The target is a two-component system sensor histidine kinase from Actinomycetes, or possibly one domain of it.

Target sequence: MGAIASFVRTDPDRARELLLEFADFTRYSFRRHGNYTTLAEELRSVERYLLLEQARFDDRLKVTLRIAPEVLPVTVPFLCIQPLVENAVRHGLEASADKADGVGRLWITARDLDQECVIEVEDDGTGEDPERVRRALAGDTSMDSVGLGNVDARLRNAYGDDYGLVVETARGAGTKVTVRVPKFAPGVHV

Starting binder sequence: GKMQVLLDFLKAGPYELEFEAPETDEEAEEFIEEILDLFEEKGVDDSYEAVAQLAKILFVYKMNNPDVSDELYDFVADTLIEIFDRFVELNQ

Structure prediction before any mutation:
Amino acid sequence: MGAIASFVRTDPDRARELLLEFADFTRYSFRRHGNYTTLAEELRSVERYLLLEQARFDDRLKVTLRIAPEVLPVTVPFLCIQPLVENAVRHGLEASADKADGVGRLWITARDLDQECVIEVEDDGTGEDPERVRRALAGDTSMDSVGLGNVDARLRNAYGDDYGLVVETARGAGTKVTVRVPKFAPGVHV
Amino acid sequence: GKMQVLLDFLKAGPYELEFEAPETDEEAEEFIEEILDLFEEKGVDDSYEAVAQLAKILFVYKMNNPDVSDELYDFVADTLIEIFDRFVELNQ
Repeated sequence: MGAIASFVRTDPDRARELLLEFADFTRYSFRRHGNYTTLAEELRSVERYLLLEQARFDDRLKVTLRIAPEVLPVTVPFLCIQPLVENAVRHGLEASADKADGVGRLWITARDLDQECVIEVEDDGTGEDPERVRRALAGDTSMDSVGLGNVDARLRNAYGDDYGLVVETARGAGTKVTVRVPKFAPGVHV
Repeated sequence: GKMQVLLDFLKAGPYELEFEAPETDEEAEEFIEEILDLFEEKGVDDSYEAVAQLAKILFVYKMNNPDVSDELYDFVADTLIEIFDRFVELNQ
């Protein structure tokens, strides 16, 4: 009786269908390189991702969003925020067992600061050696996180070398990643 | 739902592979053998666990290659399906 009950998980036809459906879904994920979208669309993607992560991890993950509504129409590089949020979730969950209440935390803010929109993604995870982060952003990727170098490069390609990711981190102190986006940049649109 | 199952797969234990995605039939055969050997080493014997690992491989591939052509994407996805089909044969 015990052996018979276990093979519900070995339905290969259903498993195969799931892989095909996942492949169709994944084909359109991360779909455009170098394209632009609105901050609203980028954040909608982030919110769907966070909803799923919070459903899975419930009270082990606490997310705070503070988004100024006036920045939602600002044009941003496609996929410039979501990799930052994915890293913050991973870092917060990895460090959650060391927290007094078992909760990893992250904050996403977007503010209107005159000529720029400033987006910050912060986690209370373990943080990282700042020198390792500098090398990863400079292209020395020892399997560093999902695409921070790519986001940095897209920002610099779109807006020049005065832009790019600003990462504030130290071991034991969490990580904050800051993205500055000009609200109006000639040639940055579809 | 189906999406939650796939998201659970993405969070099941890290499965970091350094691999180069296959672009030729010869590379695909080498890749198939490598992944099946890894499944055996890790004791993967459940169809849903196998799909989880293959789904994670495809997700990471697309994340690292967001502008890959549809033709190359299909070749990689088809290679992963072939891994699954051979996994089923080996475990029947």

All structures and outcomes here are computed predictions, untested by experiment.

The first candidate changes binder Tyr73 to Lys. The tyrosine, in helix 3, lies against target Arg27 and hydrogen-bonds to the backbone of target Ala23 and Arg27. Predicted affinity falls sharply, and no reliable binding arrangement emerges. Lysine probably suffers both from lacking the ring and from bringing positive charge near an arginine.

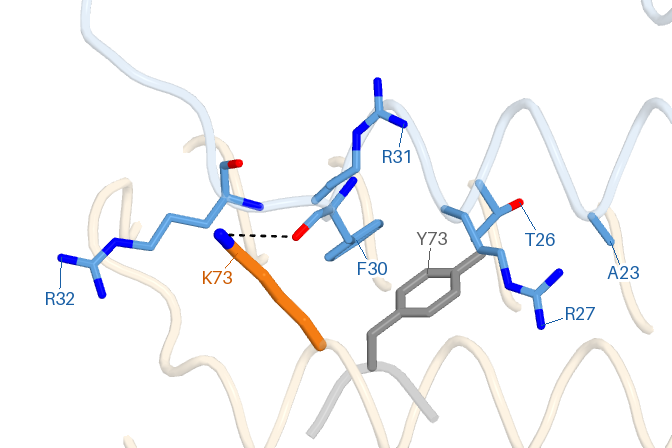
Tyr73 to Lys near target Ala23, Thr26 and Arg27, with the old side chain gray, the new one orange and target residues blue. Dashes in these pictures mark polar contacts in a single prediction; the discussion ignores those that don't recur across predictions.

The next candidate combines Tyr48 to Asn, Tyr73 to Phe and Ile81 to Leu. Binder Tyr48, in helix 2, touches target Arg9, while Ile81, in helix 3, meets target Leu19 and Leu20. The calculation disfavors the combination and cannot place it with confidence. Losing the ring at 48 could matter, but the effects cannot be separated.

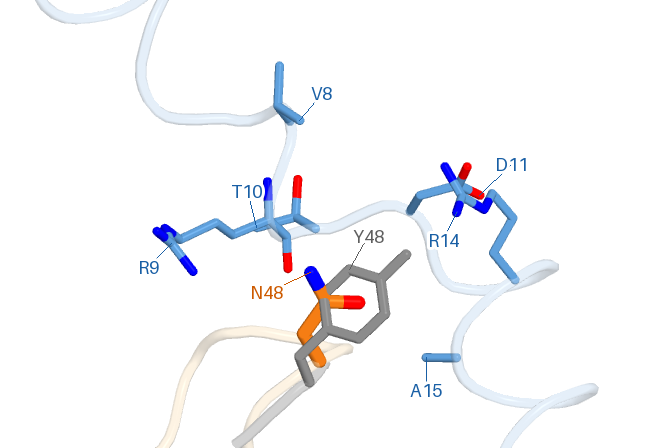
Tyr48 to Asn, overlaid on the earlier pose, near target Arg9, Arg14 and Ala15.

Tyr73 to Phe returns, with Ser47 to Asn and Lys56 to Tyr in helix 2. Binder Ser47 only grazes target Arg9, Pro12 and Ala15, and Lys56 has no lasting contact. This candidate is predicted to bind more tightly and becomes the current lead.

The binder shifts. Its Asn47 hydrogen-bonds to the target Thr10 backbone, Tyr56 hydrogen-bonds to target Glu53 and rests against Arg56, and Phe73 covers target Ala23, Thr26 and Arg27. Binder Lys62 and Asp70 lose their bonds to target Arg27. No single replacement can be credited, but the hydroxyl at 73 appears dispensable in this setting.

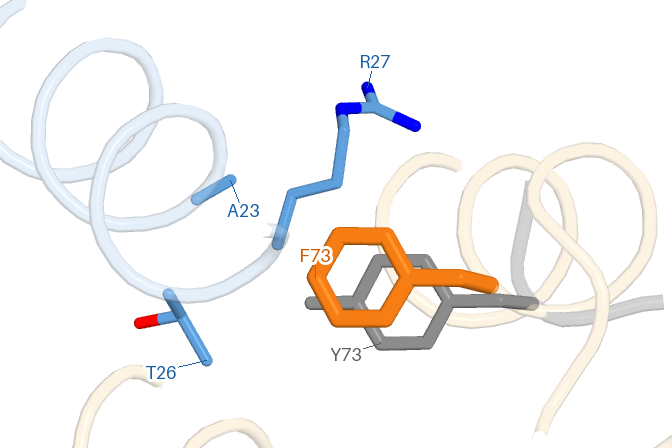
Tyr73 to Phe beside target Ala23, Thr26 and Arg27.

Binder Ile81, which sits against target Leu19 and Leu20, is then changed to Glu. The replacement is predicted to be very harmful, leaving no dependable model of the complex. A carboxylate pressed against leucines would give up water without gaining a polar partner.

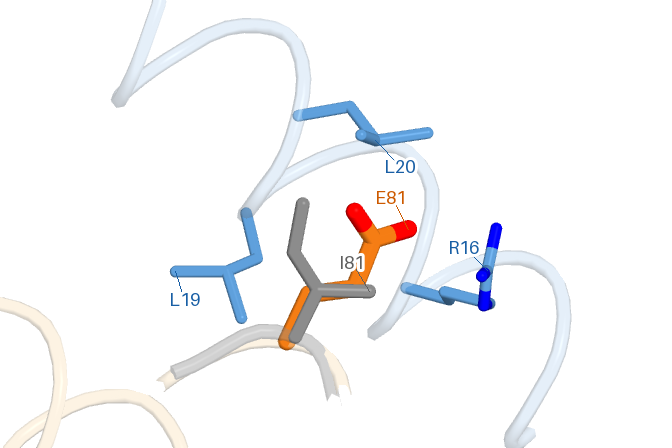
Ile81 to Glu, overlaid on the earlier pose, near target Arg16, Leu19 and Leu20.

Another candidate carries Ala12 to Gly in a loop, plus Tyr48 to Phe, Glu49 to Asp and Met63 to Leu in helix 2. In the current lead, binder Tyr48 touches target Leu18, and Met63 touches target Phe30, Gln82 and Glu86. Binder Ala12 and Glu49 make no persistent contact. Predicted affinity rises, and all four replacements are carried forward.

The binder moves again. Its Phe48 lies among target Arg9, Arg14, Ala15, Ala55 and Arg56, while Asp49 forms a salt bridge with target Arg56. Binder Leu63 meets target Phe30, Phe78 and Leu79, and Gly12 still has no steady partner. The charge pairing and the more hydrophobic surroundings at 63 are both plausible contributors.

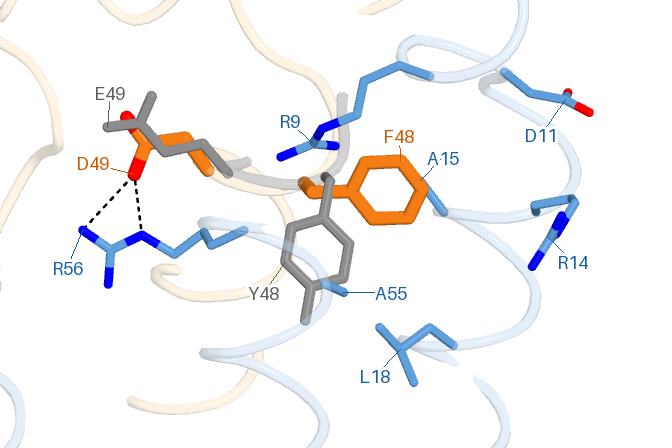
Tyr48 to Phe and Glu49 to Asp near target Arg14, Ala15 and Arg56, with the old binder overlaid on the new pose.

Val51 to Leu, Ala52 to Lys, Phe59 to Tyr and Phe84 to Leu are tried together. In binder helix 2, Val51 contacts target Ala15, Leu18 and Leu19, Ala52 contacts target Arg56, and Phe59 contacts target Phe22 and Phe30. In helix 3, Phe84 covers target Pro12, Ala15 and Arg16. The calculation strongly disfavors this candidate, whose position becomes uncertain. Lysine beside an arginine is one suspect, and a hydroxyl among phenylalanines is another.

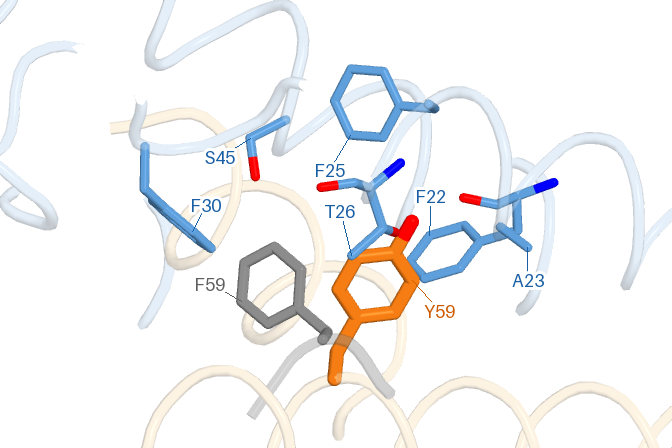
Phe59 to Tyr, overlaid on the earlier pose, near target Phe22, Thr26 and Phe30.

A single replacement follows, Leu58 to Ile, where binder helix 2 rests on target Ala23 and Thr26. Binding is predicted to be much weaker, with no trustworthy placement. The two side chains are isomers, so shape is the likely issue: isoleucine branches closer to the backbone, which may spoil the fit or strain the helix.

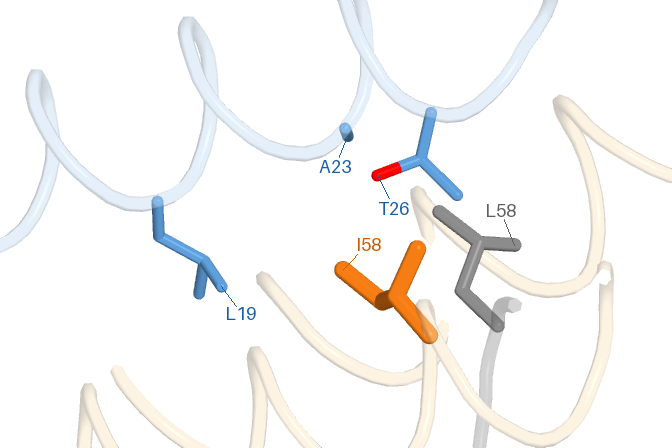
Leu58 to Ile near target Leu19, Ala23 and Thr26.

The next candidate has Ala55 to Tyr, Leu58 to Met and Phe73 to Leu. Binder Ala55, in helix 2, touches target Phe22 and Leu52, while Leu58 and Phe73 share target Ala23 and Thr26. Predicted affinity drops steeply, and the model settles on no clear complex. Tyrosine may be too large for the alanine's space, though either other replacement could contribute.

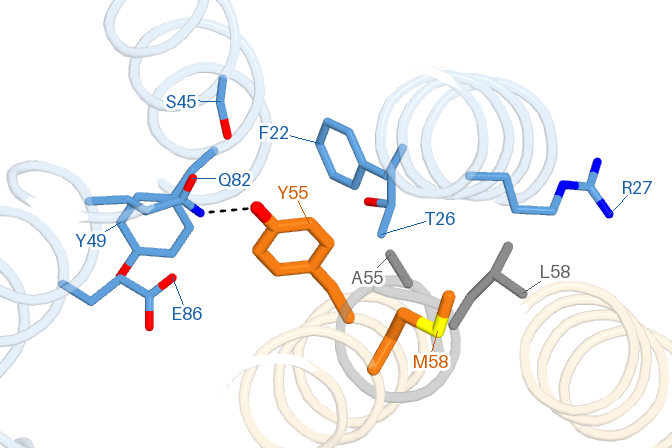
Ala55 to Tyr and Leu58 to Met near target Phe22, Thr26 and Tyr49.

Binder Phe59, lying against target Phe22 and Phe30, is changed to Trp. This candidate is predicted to bind more weakly. The larger ring keeps both partners and also reaches target Phe25, Thr26, Ser29, Ser45 and Gln82, but binder Ala55 loses touch with target Leu52. The extra bulk may disturb neighboring packing, so broader contact need not mean a better fit.

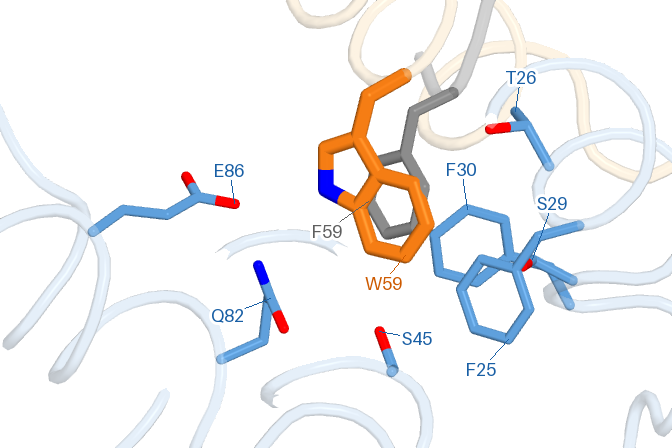
Phe59 to Trp among target Phe25, Thr26, Phe30 and Gln82.

Leu58 to Gln revisits the binder position over target Ala23 and Thr26. It is heavily disfavored by the calculation, which finds no convincing way to seat the binder. An amide may be poorly satisfied here. Together with the isoleucine result, this suggests that the site needs both leucine's shape and its nonpolar character.

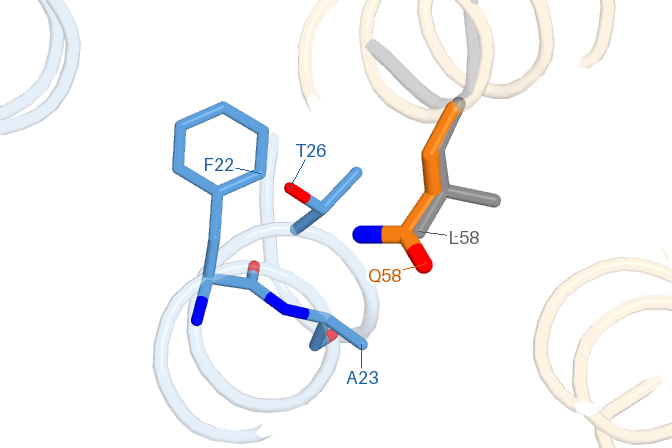
Leu58 to Gln, overlaid on the earlier pose, near target Phe22, Ala23 and Thr26.

Phe48 to Asp, Asp49 to Glu, Ala50 to Val and Gln53 to Leu all alter helix 2. Binder Phe48 occupies the patch around target Arg14, Ala15 and Ala55, and Asp49 pairs with target Arg56. Binder Gln53 only brushes that arginine, and Ala50 has no regular partner. The set is predicted to be very harmful, and its placement is unreliable. Aspartate might suit the nearby arginines electrostatically, but probably cannot replace the ring's packing. Neither this replacement nor the earlier asparagine at 48 is tested alone.

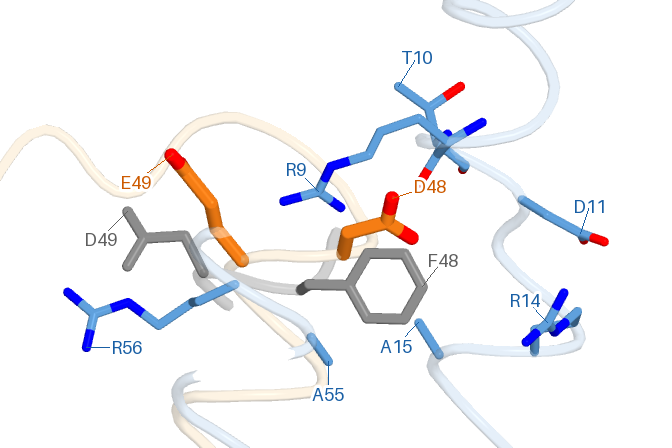
Phe48 to Asp and Asp49 to Glu, overlaid on the earlier pose, near target Arg9, Arg14 and Arg56.

Next comes Leu54 to Met, at a helix 2 position that touches target Leu19. The replacement is predicted to be helpful, and this candidate becomes the current lead. Methionine keeps the same partner, so its own contacts do not explain the gain. Elsewhere, binder Ala52 reaches target Leu52 and Tyr56 gains a hydrogen bond to target Arg56, while binder Phe84 leaves target Pro12. The flexible side chain may let the helix settle differently.

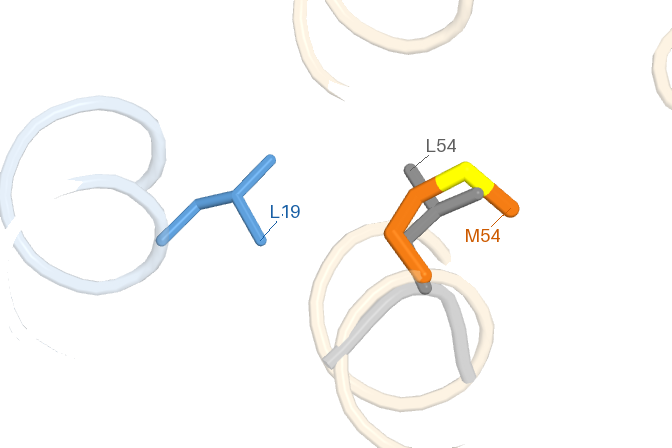
Leu54 to Met beside target Leu19.

Asp49 to Pro, Leu63 to Phe, Phe73 to Met and Ala77 to Asp are then combined. Binder Asp49 pairs with target Arg56, Leu63 meets target Phe30, Phe78 and Leu79, and Phe73 covers target Ala23, Thr26 and Arg27. Binder Ala77, in helix 3, lightly touches target Ala23. Predicted affinity falls a long way, with no well-defined complex. Proline cannot form the salt bridge, and aspartate at 77 may bury a charge, but the cause is unresolved.

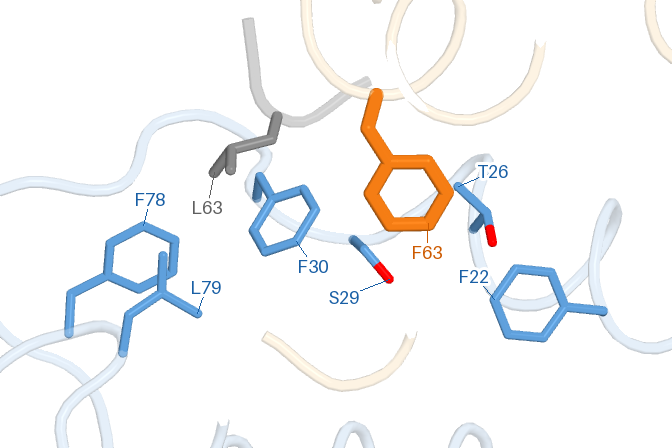
Leu63 to Phe, overlaid on the earlier pose, near target Phe30, Phe78 and Leu79.

Binder Ala52, tucked against target Leu52 and Arg56, is changed to Arg. The candidate is predicted to bind far more weakly and cannot be positioned reliably. Crowding and repulsion from target Arg56 are both likely, which also fits the earlier candidate containing lysine here.

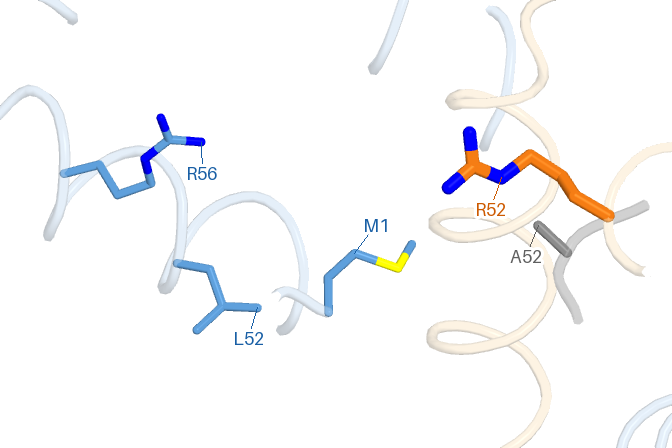
Ala52 to Arg near target Met1, Leu52 and Arg56.

Another candidate joins Glu34 to Arg, Met54 to Leu and Ile81 to Glu. Binder Glu34, in helix 1, has no stable target contact, whereas Met54 and Ile81 both touch target Leu19. The calculation strongly disfavors it and yields no credible arrangement. Glutamate at 81 is the likeliest cause, given its large effect alone, although returning to leucine at 54 also undoes a predicted gain.

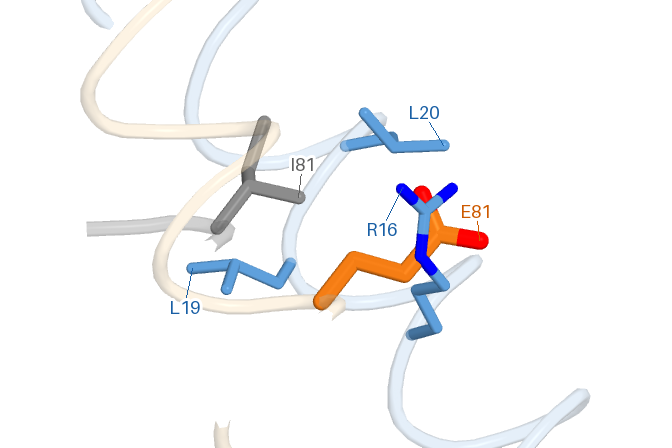
Ile81 to Glu, overlaid on the earlier pose, beside target Arg16, Leu19 and Leu20.

Tyr56 to Asn, Lys62 to Arg and Leu63 to Lys are tried in helix 2. Binder Tyr56 rests on target Leu52 and hydrogen-bonds to target Glu53 and Arg56. Binder Lys62 bonds to the target Arg27 backbone near the like-charged Arg31, and Leu63 meets target Phe30, Phe78 and Leu79. Much weaker binding is predicted, and the binder's location is uncertain. Asparagine may be too short to keep the tyrosine's bonds, and lysine at 63 would put charge into a hydrophobic patch.

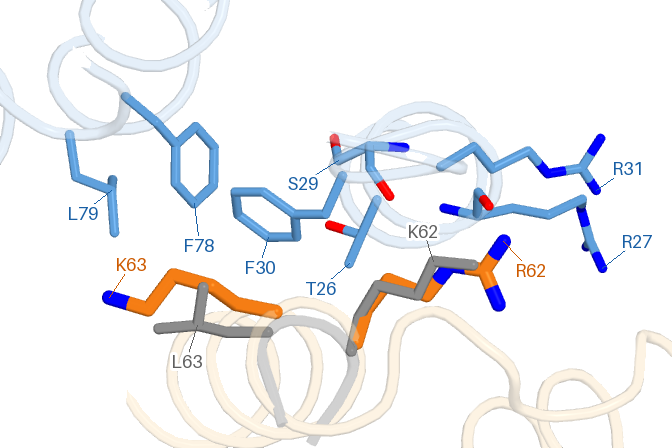
Lys62 to Arg and Leu63 to Lys, overlaid on the earlier pose, near target Arg27, Phe30, Arg31 and Phe78.

The best design overall is the current lead, which carries Gly12, Asn47, Phe48, Asp49, Met54, Tyr56, Leu63 and Phe73. It has a confidently modelled interface and is predicted to bind far more tightly than the starting binder.

Final binder sequence: GKMQVLLDFLKGGPYELEFEAPETDEEAEEFIEEILDLFEEKGVDDNFDAVAQMAYILFVYKLNNPDVSDELFDFVADTLIEIFDRFVELNQ

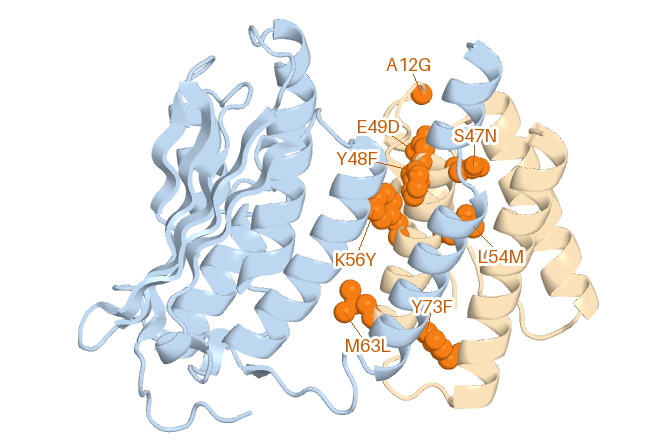
The final complex, with the target pale blue, the binder pale orange and side chains that differ from the start as orange spheres.

Against this target, the predictions favor a closely fitted nonpolar face on binder helices 2 and 3. Single replacements support Met54 and Ile81 against target Leu19, Leu58 over target Ala23 and Thr26, Phe59 against target Phe22 and Phe30, and a small residue at 52. With less direct evidence, they favor rings at binder positions 48 and 73, alanine at 55, and Leu63 beside target Phe30, Phe78 and Leu79.

Around this core, the favored design pairs acids with arginines: binder Asp49, Asp70, Asp74 and Asp85 meet target Arg56, Arg31, Arg27 and Arg16, respectively. Binder Asn47 and Tyr56 add hydrogen bonds, though none of these polar contacts is tested alone. The predictions argue against positive charge at binder positions 52 and 73, polar or charged groups at 58 and 81, branching near the backbone at 58, and extra bulk at 59.